A leucine on a short, greasy helix stands out at this site on a PRC-barrel domain-containing protein from Heliobacteriaceae, with side chains from a 75-residue minibinder gathered around it. The structures and binding effects described here are all computed, and none has been measured.

The target sequence is: MLKGRDVIHLPVVHPATGKTIGRVTDLMVDTKEGRVTGLLLAAEGESANRRIDWTQAVYDRDVIRTEAEPAPHEQQASDDPAQEPAASGEPSPAAPILLCLSRCEGHPVRTQAGRPLGQVGDILFEPAQGQLTAVEVSDGLMQDLLTGRLQLPWPDVTEWRTDTVIVADHWQDAWQRERE

The starting binder is: QPYNESLVVKDENGENVRVYSKVPKEELENMRPVDVWLRLPNGDRVLAEFYRDKKTGDLYLIGSPREKRKAGQQQ

Predicted starting complex, target first:
Amino acid sequence: MLKGRDVIHLPVVHPATGKTIGRVTDLMVDTKEGRVTGLLLAAEGESANRRIDWTQAVYDRDVIRTEAEPAPHEQQASDDPAQEPAASGEPSPAAPILLCLSRCEGHPVRTQAGRPLGQVGDILFEPAQGQLTAVEVSDGLMQDLLTGRLQLPWPDVTEWRTDTVIVADHWQDAWQRERE
Amino acid sequence: QPYNESLVVKDENGENVRVYSKVPKEELENMRPVDVWLRLPNGDRVLAEFYRDKKTGDLYLIGSPREKRKAGQQQ
Repeated sequence: MLKGRDVIHLPVVHPATGKTIGRVTDLMVDTKEGRVTGLLLAAEGESANRRIDWTQAVYDRDVIRTEAEPAPHEQQASDDPAQEPAASGEPSPAAPILLCLSRCEGHPVRTQAGRPLGQVGDILFEPAQGQLTAVEVSDGLMQDLLTGRLQLPWPDVTEWRTDTVIVADHWQDAWQRERE
Repeated sequence: QPYNESLVVKDENGENVRVYSKVPKEELENMRPVDVWLRLPNGDRVLAEFYRDKKTGDLYLIGSPREKRKAGQQQ
């Protein structure tokens, strides 16, 4: 079980040489299927990201190992999440949403009935295939320190819109647990 | 522009330390992960994992607390 922040900033190394080719700067998430699909990395001193499919990366606590050649991120896909060809066609709301984790942080989380629960803080996922297991929800720094963040199981996320996360209504009492 | 929420709390030695909610990615090379006991303004003590900025001593929260000890009677 990993959190996005367990992977961010890790060195990415080639297994045969041990050479660091960059550090993880972000994760790409398929918010419809609930899966980490790739990681973004940058070499030291560079701001341009490159991409490796998650299936080509091996998490090893202190490093990410890969034999894959990182591809240019922006040249391989449009600025939007890839809905297959980086065509300038309409970005349909029905298309799968593939977002960088950094763009998801701070998105409001609310129930289907509209009760606010907080903001996206992080994701939890299985390292083998990147399957999301939960969304971590923050309700502010003090609350996070007192009681921790709320972990919403992925099956209870009913819709992950481009700017909002919607979850099942039984979570509207999530903060009733004594946490003061 | 992006605001980074922070709090001033007490460390194990009773010294003030500033805790931030977001880690600035461009500064990670100057940071180390640490587990730290903090005393919060309400008197509770929490053990959580942070990145610590080597230059400033500031902490950046990277996880939920692992342990929590309530202060004595707080009434």

That leucine is the target's L141. With M142, L145 and L146 it forms a hydrophobic patch, covered by binder residues including L7, V19, L40, F50 and L61. Binder loops also reach the target's R5, I8 and H9. Every edit is to the binder, and each mutant is compared with the reference, the best design so far.

What does K25Y do, given that this loop lysine lies against target I8 and hydrogen-bonds to the backbone of target T25? Predicted binding is improved, and the mutant becomes the reference. The tyrosine keeps I8, adds target S102 and E105, and hydrogen-bonds to E105 instead. Its broad ring probably covers this surface better than a flexible chain.

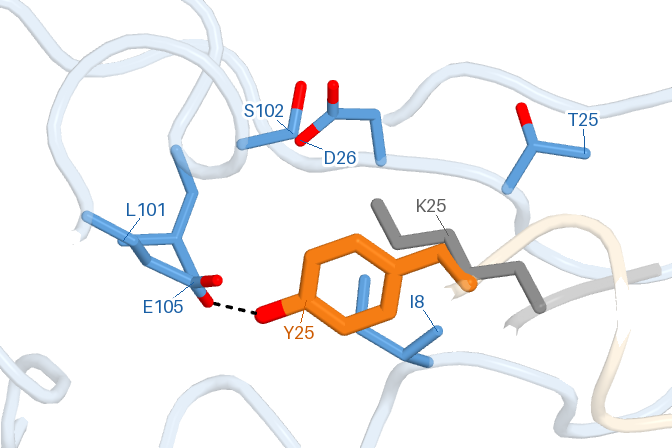
K25Y near target I8, T25, S102 and E105, with the old side chain gray, the new one orange and target residues blue. Throughout, dashed lines are the polar contacts of just the one model drawn; some don't hold up in repeat predictions, and the text doesn't count them.

Does V23I matter, when the loop valine only grazes target R5 and E105? The mutant is predicted to bind more tightly, so the edit is kept. Isoleucine merely brushes R5, and binder Y25 loses its hold on E105, so the contacts do not explain the gain.

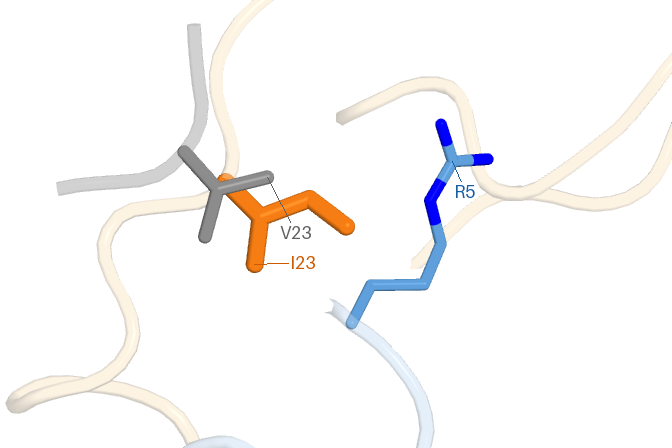
V23I beside target R5.

What follows from Y25W+K68P, where the tyrosine rests on target R5 and I8 and the strand lysine on target L146? Predicted binding is greatly reduced, and the reference stands. Tryptophan keeps both contacts and hydrogen-bonds to target E105, while proline scarcely reaches L146 and binder P65 leaves target T147. Proline may distort the strand, but the two edits cannot be separated.

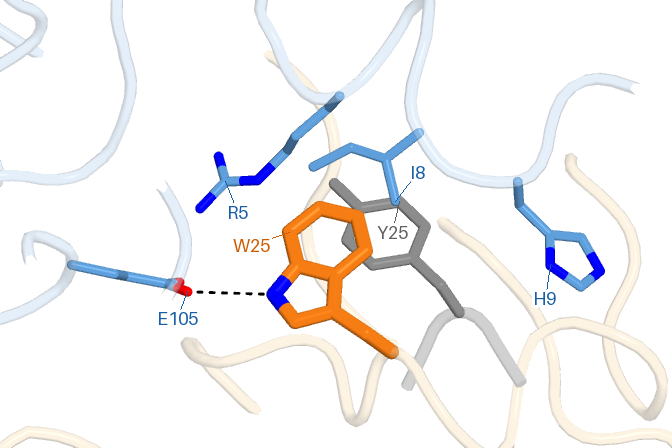
Y25W among target R5, I8, H9 and E105.

How does S64A fare, at a loop serine that skims target G148 and R149? Predicted binding is essentially unchanged, and the serine stays. Alanine still skims G148, suggesting that the hydroxyl contributes little.

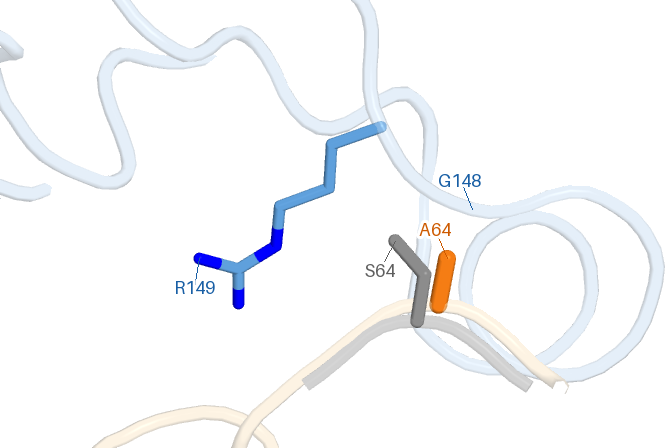
S64A next to target G148 and R149.

What if Y25L puts a branched side chain where the ring meets target R5 and I8? The mutant is predicted to bind more weakly and is dropped. Leucine touches both, plus target H9, but the binder shifts and its P65 leaves target L145 and T147. A flat ring may seat the loop better.

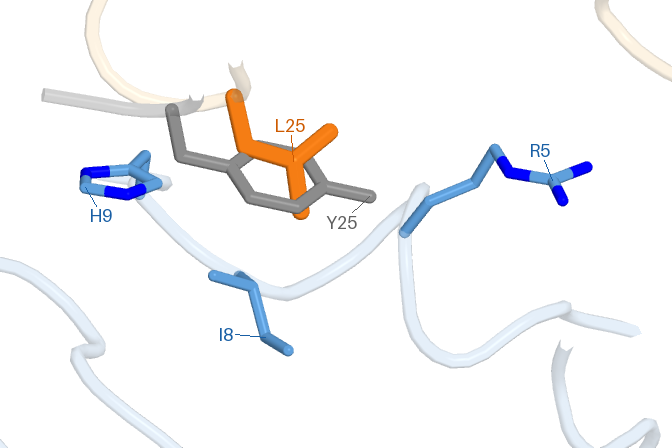
Y25L with target R5, I8 and H9.

Does the charge reversal K70E register, at a loop position with no lasting target contact? It leaves predicted binding about the same and is not kept. Glutamate finds no steady partner either, which is probably why charge matters little here.

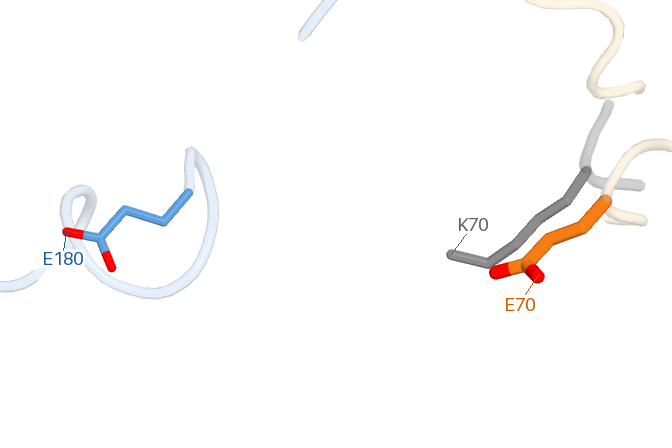
K70E shown with target E180.

What happens with S21V, at a loop serine lying against target L141? Predicted binding is sharply reduced, and the edit is discarded. The mutant cannot be placed reliably on the target, so its contacts are unknown. Branched valine might crowd the site or bend the loop, though that is a guess.

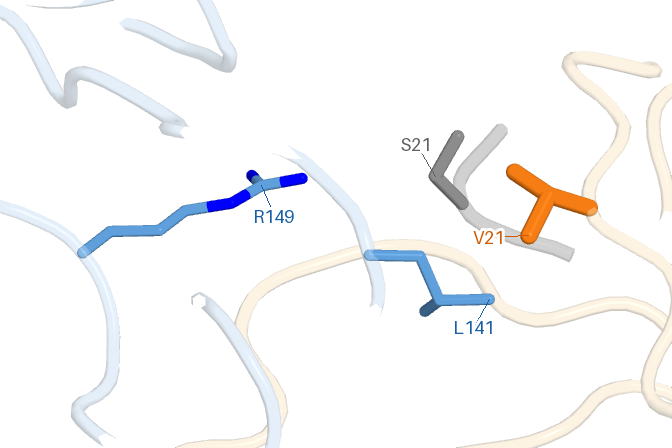
S21V near target L141 and R149.

What about P65N, replacing a loop proline that sits on target L145 and T147? This mutant is predicted to bind much more weakly, so the proline stays. Asparagine makes no stable contact, and binder L61 loses target D144, although binder R66 gains a hydrogen bond to the backbone of L145. Proline likely supplies both a nonpolar surface and a fixed loop shape.

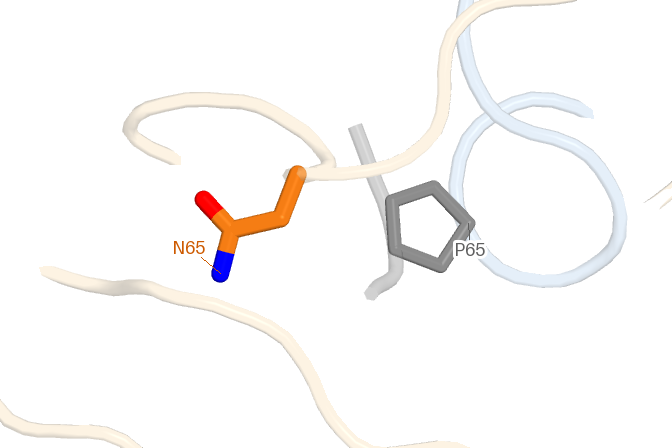
P65N, with the old binder laid onto the new pose and no target residue close enough to draw.

What comes of Y51W+I62Y, when the strand tyrosine has no steady target contact and the loop isoleucine makes a backbone hydrogen bond to target R5? Predicted binding is improved, and both edits enter the reference. Binder W51 still has no partner on the target. Binder Y62 keeps the backbone bond, lies against R5 and hydrogen-bonds to target D6. A ring suits arginine and a hydroxyl suits aspartate, but this pair alone cannot assign the credit.

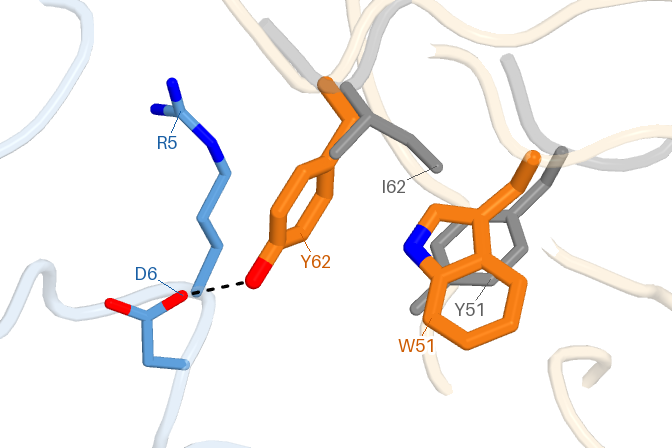
Y51W+I62Y, with target R5 and D6.

How does A48V do, enlarging a strand alanine that makes no regular target contact? There is no real change in predicted binding, and alanine is retained. Valine just reaches target L145, which binder V19 gains and binder L61 loses, so the packing may simply be redistributed.

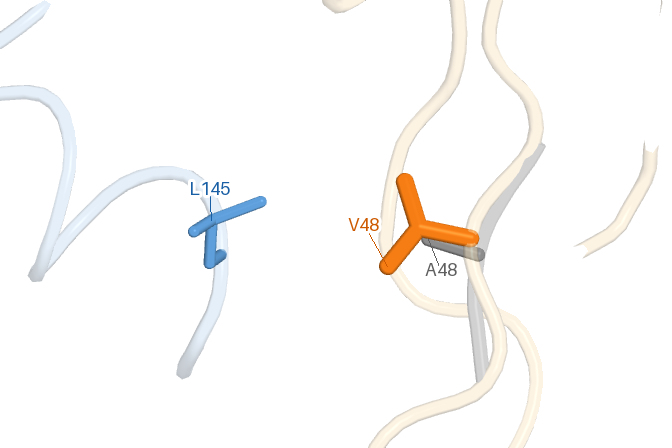
A48V beside target L145.

Does E26A make a difference, removing a loop charge with no steady partner on the target? The mutant is predicted to bind about as tightly, and the reference holds. Alanine has no partner either, and binder Y3 loses its hydrogen bond to target R149 at no apparent cost.

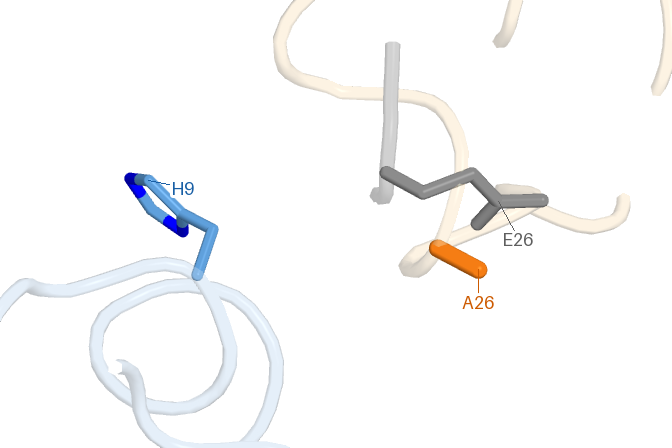
E26A shown with target H9.

What does Q1E+P2E do at the binder's tip, where both residues lightly touch target Q119? Predicted binding is reduced, and neither edit is kept. The glutamates make no lasting contact, and binder Y3 loses target G106, G121 and R149, despite gains by binder L61 and K68. The added charge or the missing proline may unsettle this end of the chain.

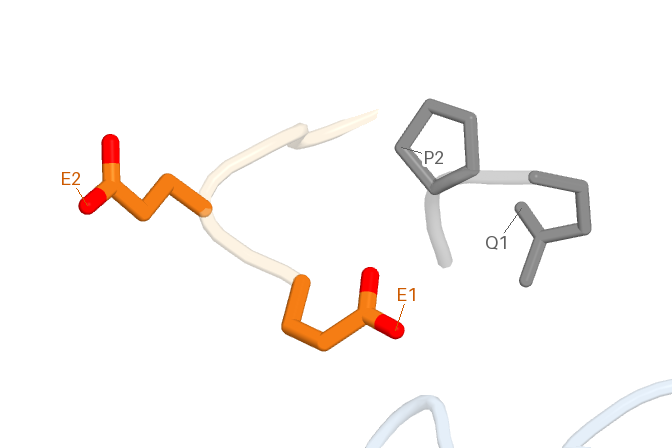
Q1E+P2E, with the old binder laid onto the new pose and no target residue within drawing range.

How does Y25L fare in the present reference, where the tyrosine touches target R5 and I8 and makes a backbone hydrogen bond to target H9? Again the mutant is predicted to bind more weakly and is set aside. Leucine touches target I8 and S102 but loses the links to R5 and H9, and binder Y3 loses contacts too. Hydrophobicity alone seems insufficient here.

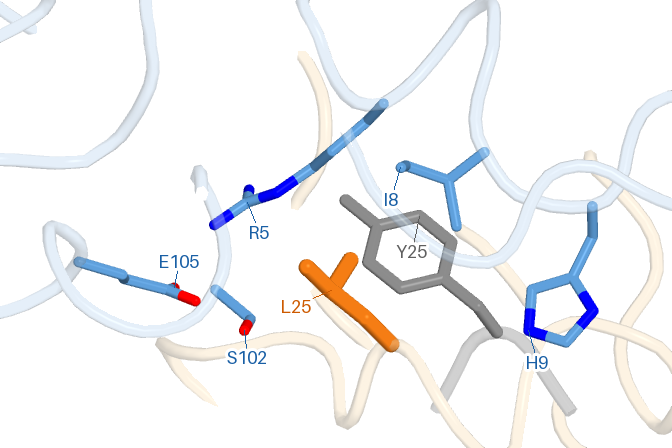
Y25L among target R5, I8, H9, S102 and E105.

What results from P65N+K68M, with the proline resting on target L145, T147 and G148 and the lysine grazing target L146? Predicted binding is greatly reduced, and the pair is dropped. Asparagine only brushes G148, and methionine holds nothing steadily. Given its earlier result alone, P65N could account for the loss.

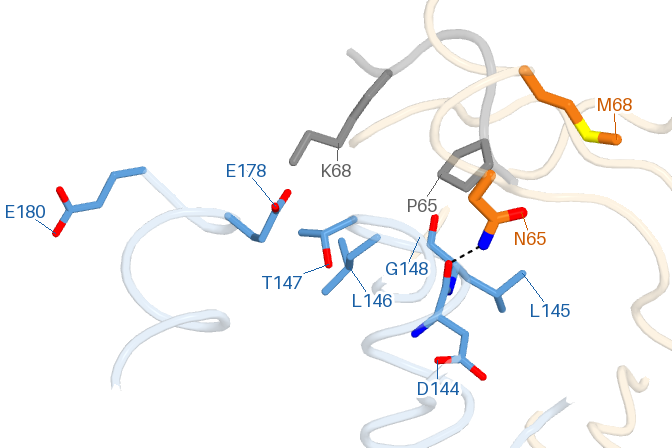
P65N+K68M along the target stretch from D144 to G148.

What if Y62I restores isoleucine where the tyrosine engages target R5 and D6? The mutant is predicted to bind far more weakly, so tyrosine stays. Isoleucine keeps the R5 contacts but cannot make the bond to D6, and binder S21, Y25 and P65 lose contacts while some others form. Because binder W51 is still present, this isolates the value of Y62, probably through its hydroxyl and ring shape.

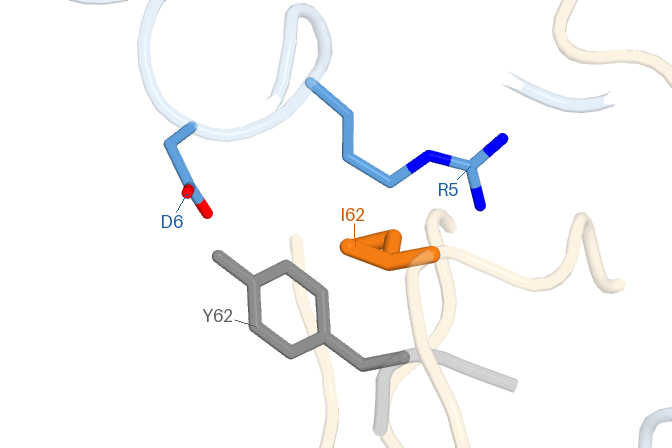
Y62I beside target R5 and D6.

How does L40I+P65V fare, when the strand leucine covers target M142, L145 and L146 and the proline meets target L145, T147 and G148? Predicted binding is strongly reduced, and the reference stands. Isoleucine keeps the leucine's partners, whereas valine keeps only L145. That points toward the proline, but binder N42 also loses M142, and neither edit is tested alone.

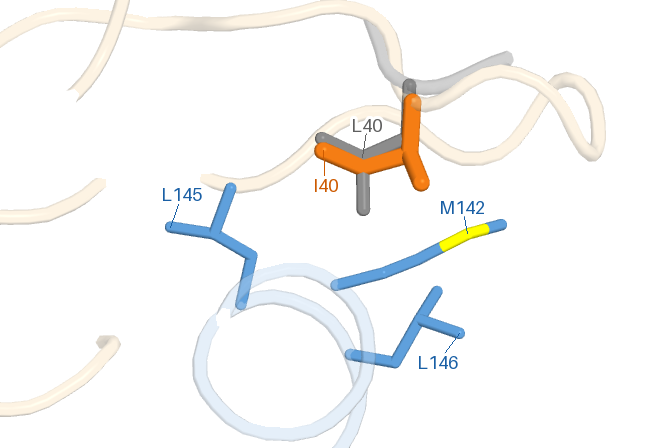
L40I against target M142, L145 and L146.

What does Q1E+Y62I bring, with the glutamine skimming target Q119 and the tyrosine bonded to target R5 and D6? This mutant is predicted to bind much more weakly and is not adopted. Glutamate has no steady contact, and isoleucine only grazes target R5 and R149. Losing the tyrosine is probably enough, leaving the role of Q1E unclear.

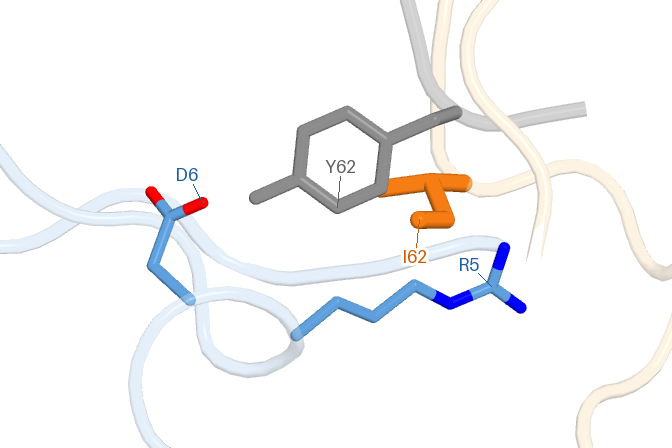
Y62I with target R5 and D6.

The best design overall carries V23I+K25Y+Y51W+I62Y. It is predicted to bind far more tightly than the starting binder, with a confidently modelled interface.

Its sequence is: QPYNESLVVKDENGENVRVYSKIPYEELENMRPVDVWLRLPNGDRVLAEFWRDKKTGDLYLYGSPREKRKAGQQQ

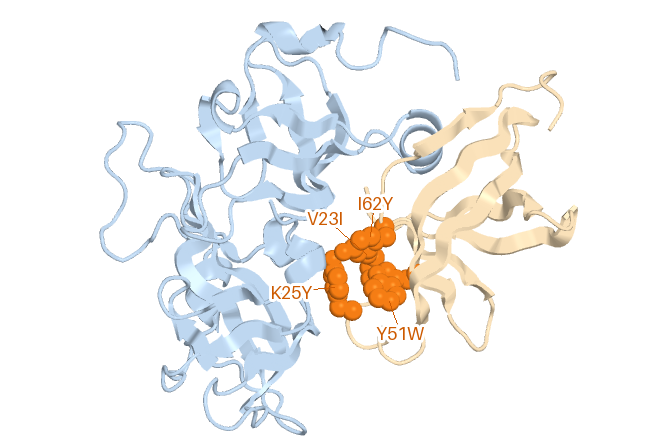
The final complex, with the target pale blue, the binder pale orange and the changed side chains as orange spheres.

The predictions favor a binder that covers the target's L141, M142, L145 and L146 with nonpolar side chains, here L7, V19, L40, F50 and L61. Around that core they favor tyrosine at binder position 62 for target R5 and D6, tyrosine at 25 for target R5 and I8, and proline at 65 against target L145, T147 and G148. They also prefer isoleucine at binder position 23, a small serine at 21, and a chain tip that leaves Y3 seated on the target.

They disfavor aliphatic replacements for the binder's Y25 and Y62, valine at 21 and asparagine at 65. Paired edits also warrant caution about an acidic tip, valine at 65, and tryptophan at 25 with proline at 68. The edits tried at binder positions 26, 48, 64 and 70, which have little or no target contact, leave predicted binding about where it is.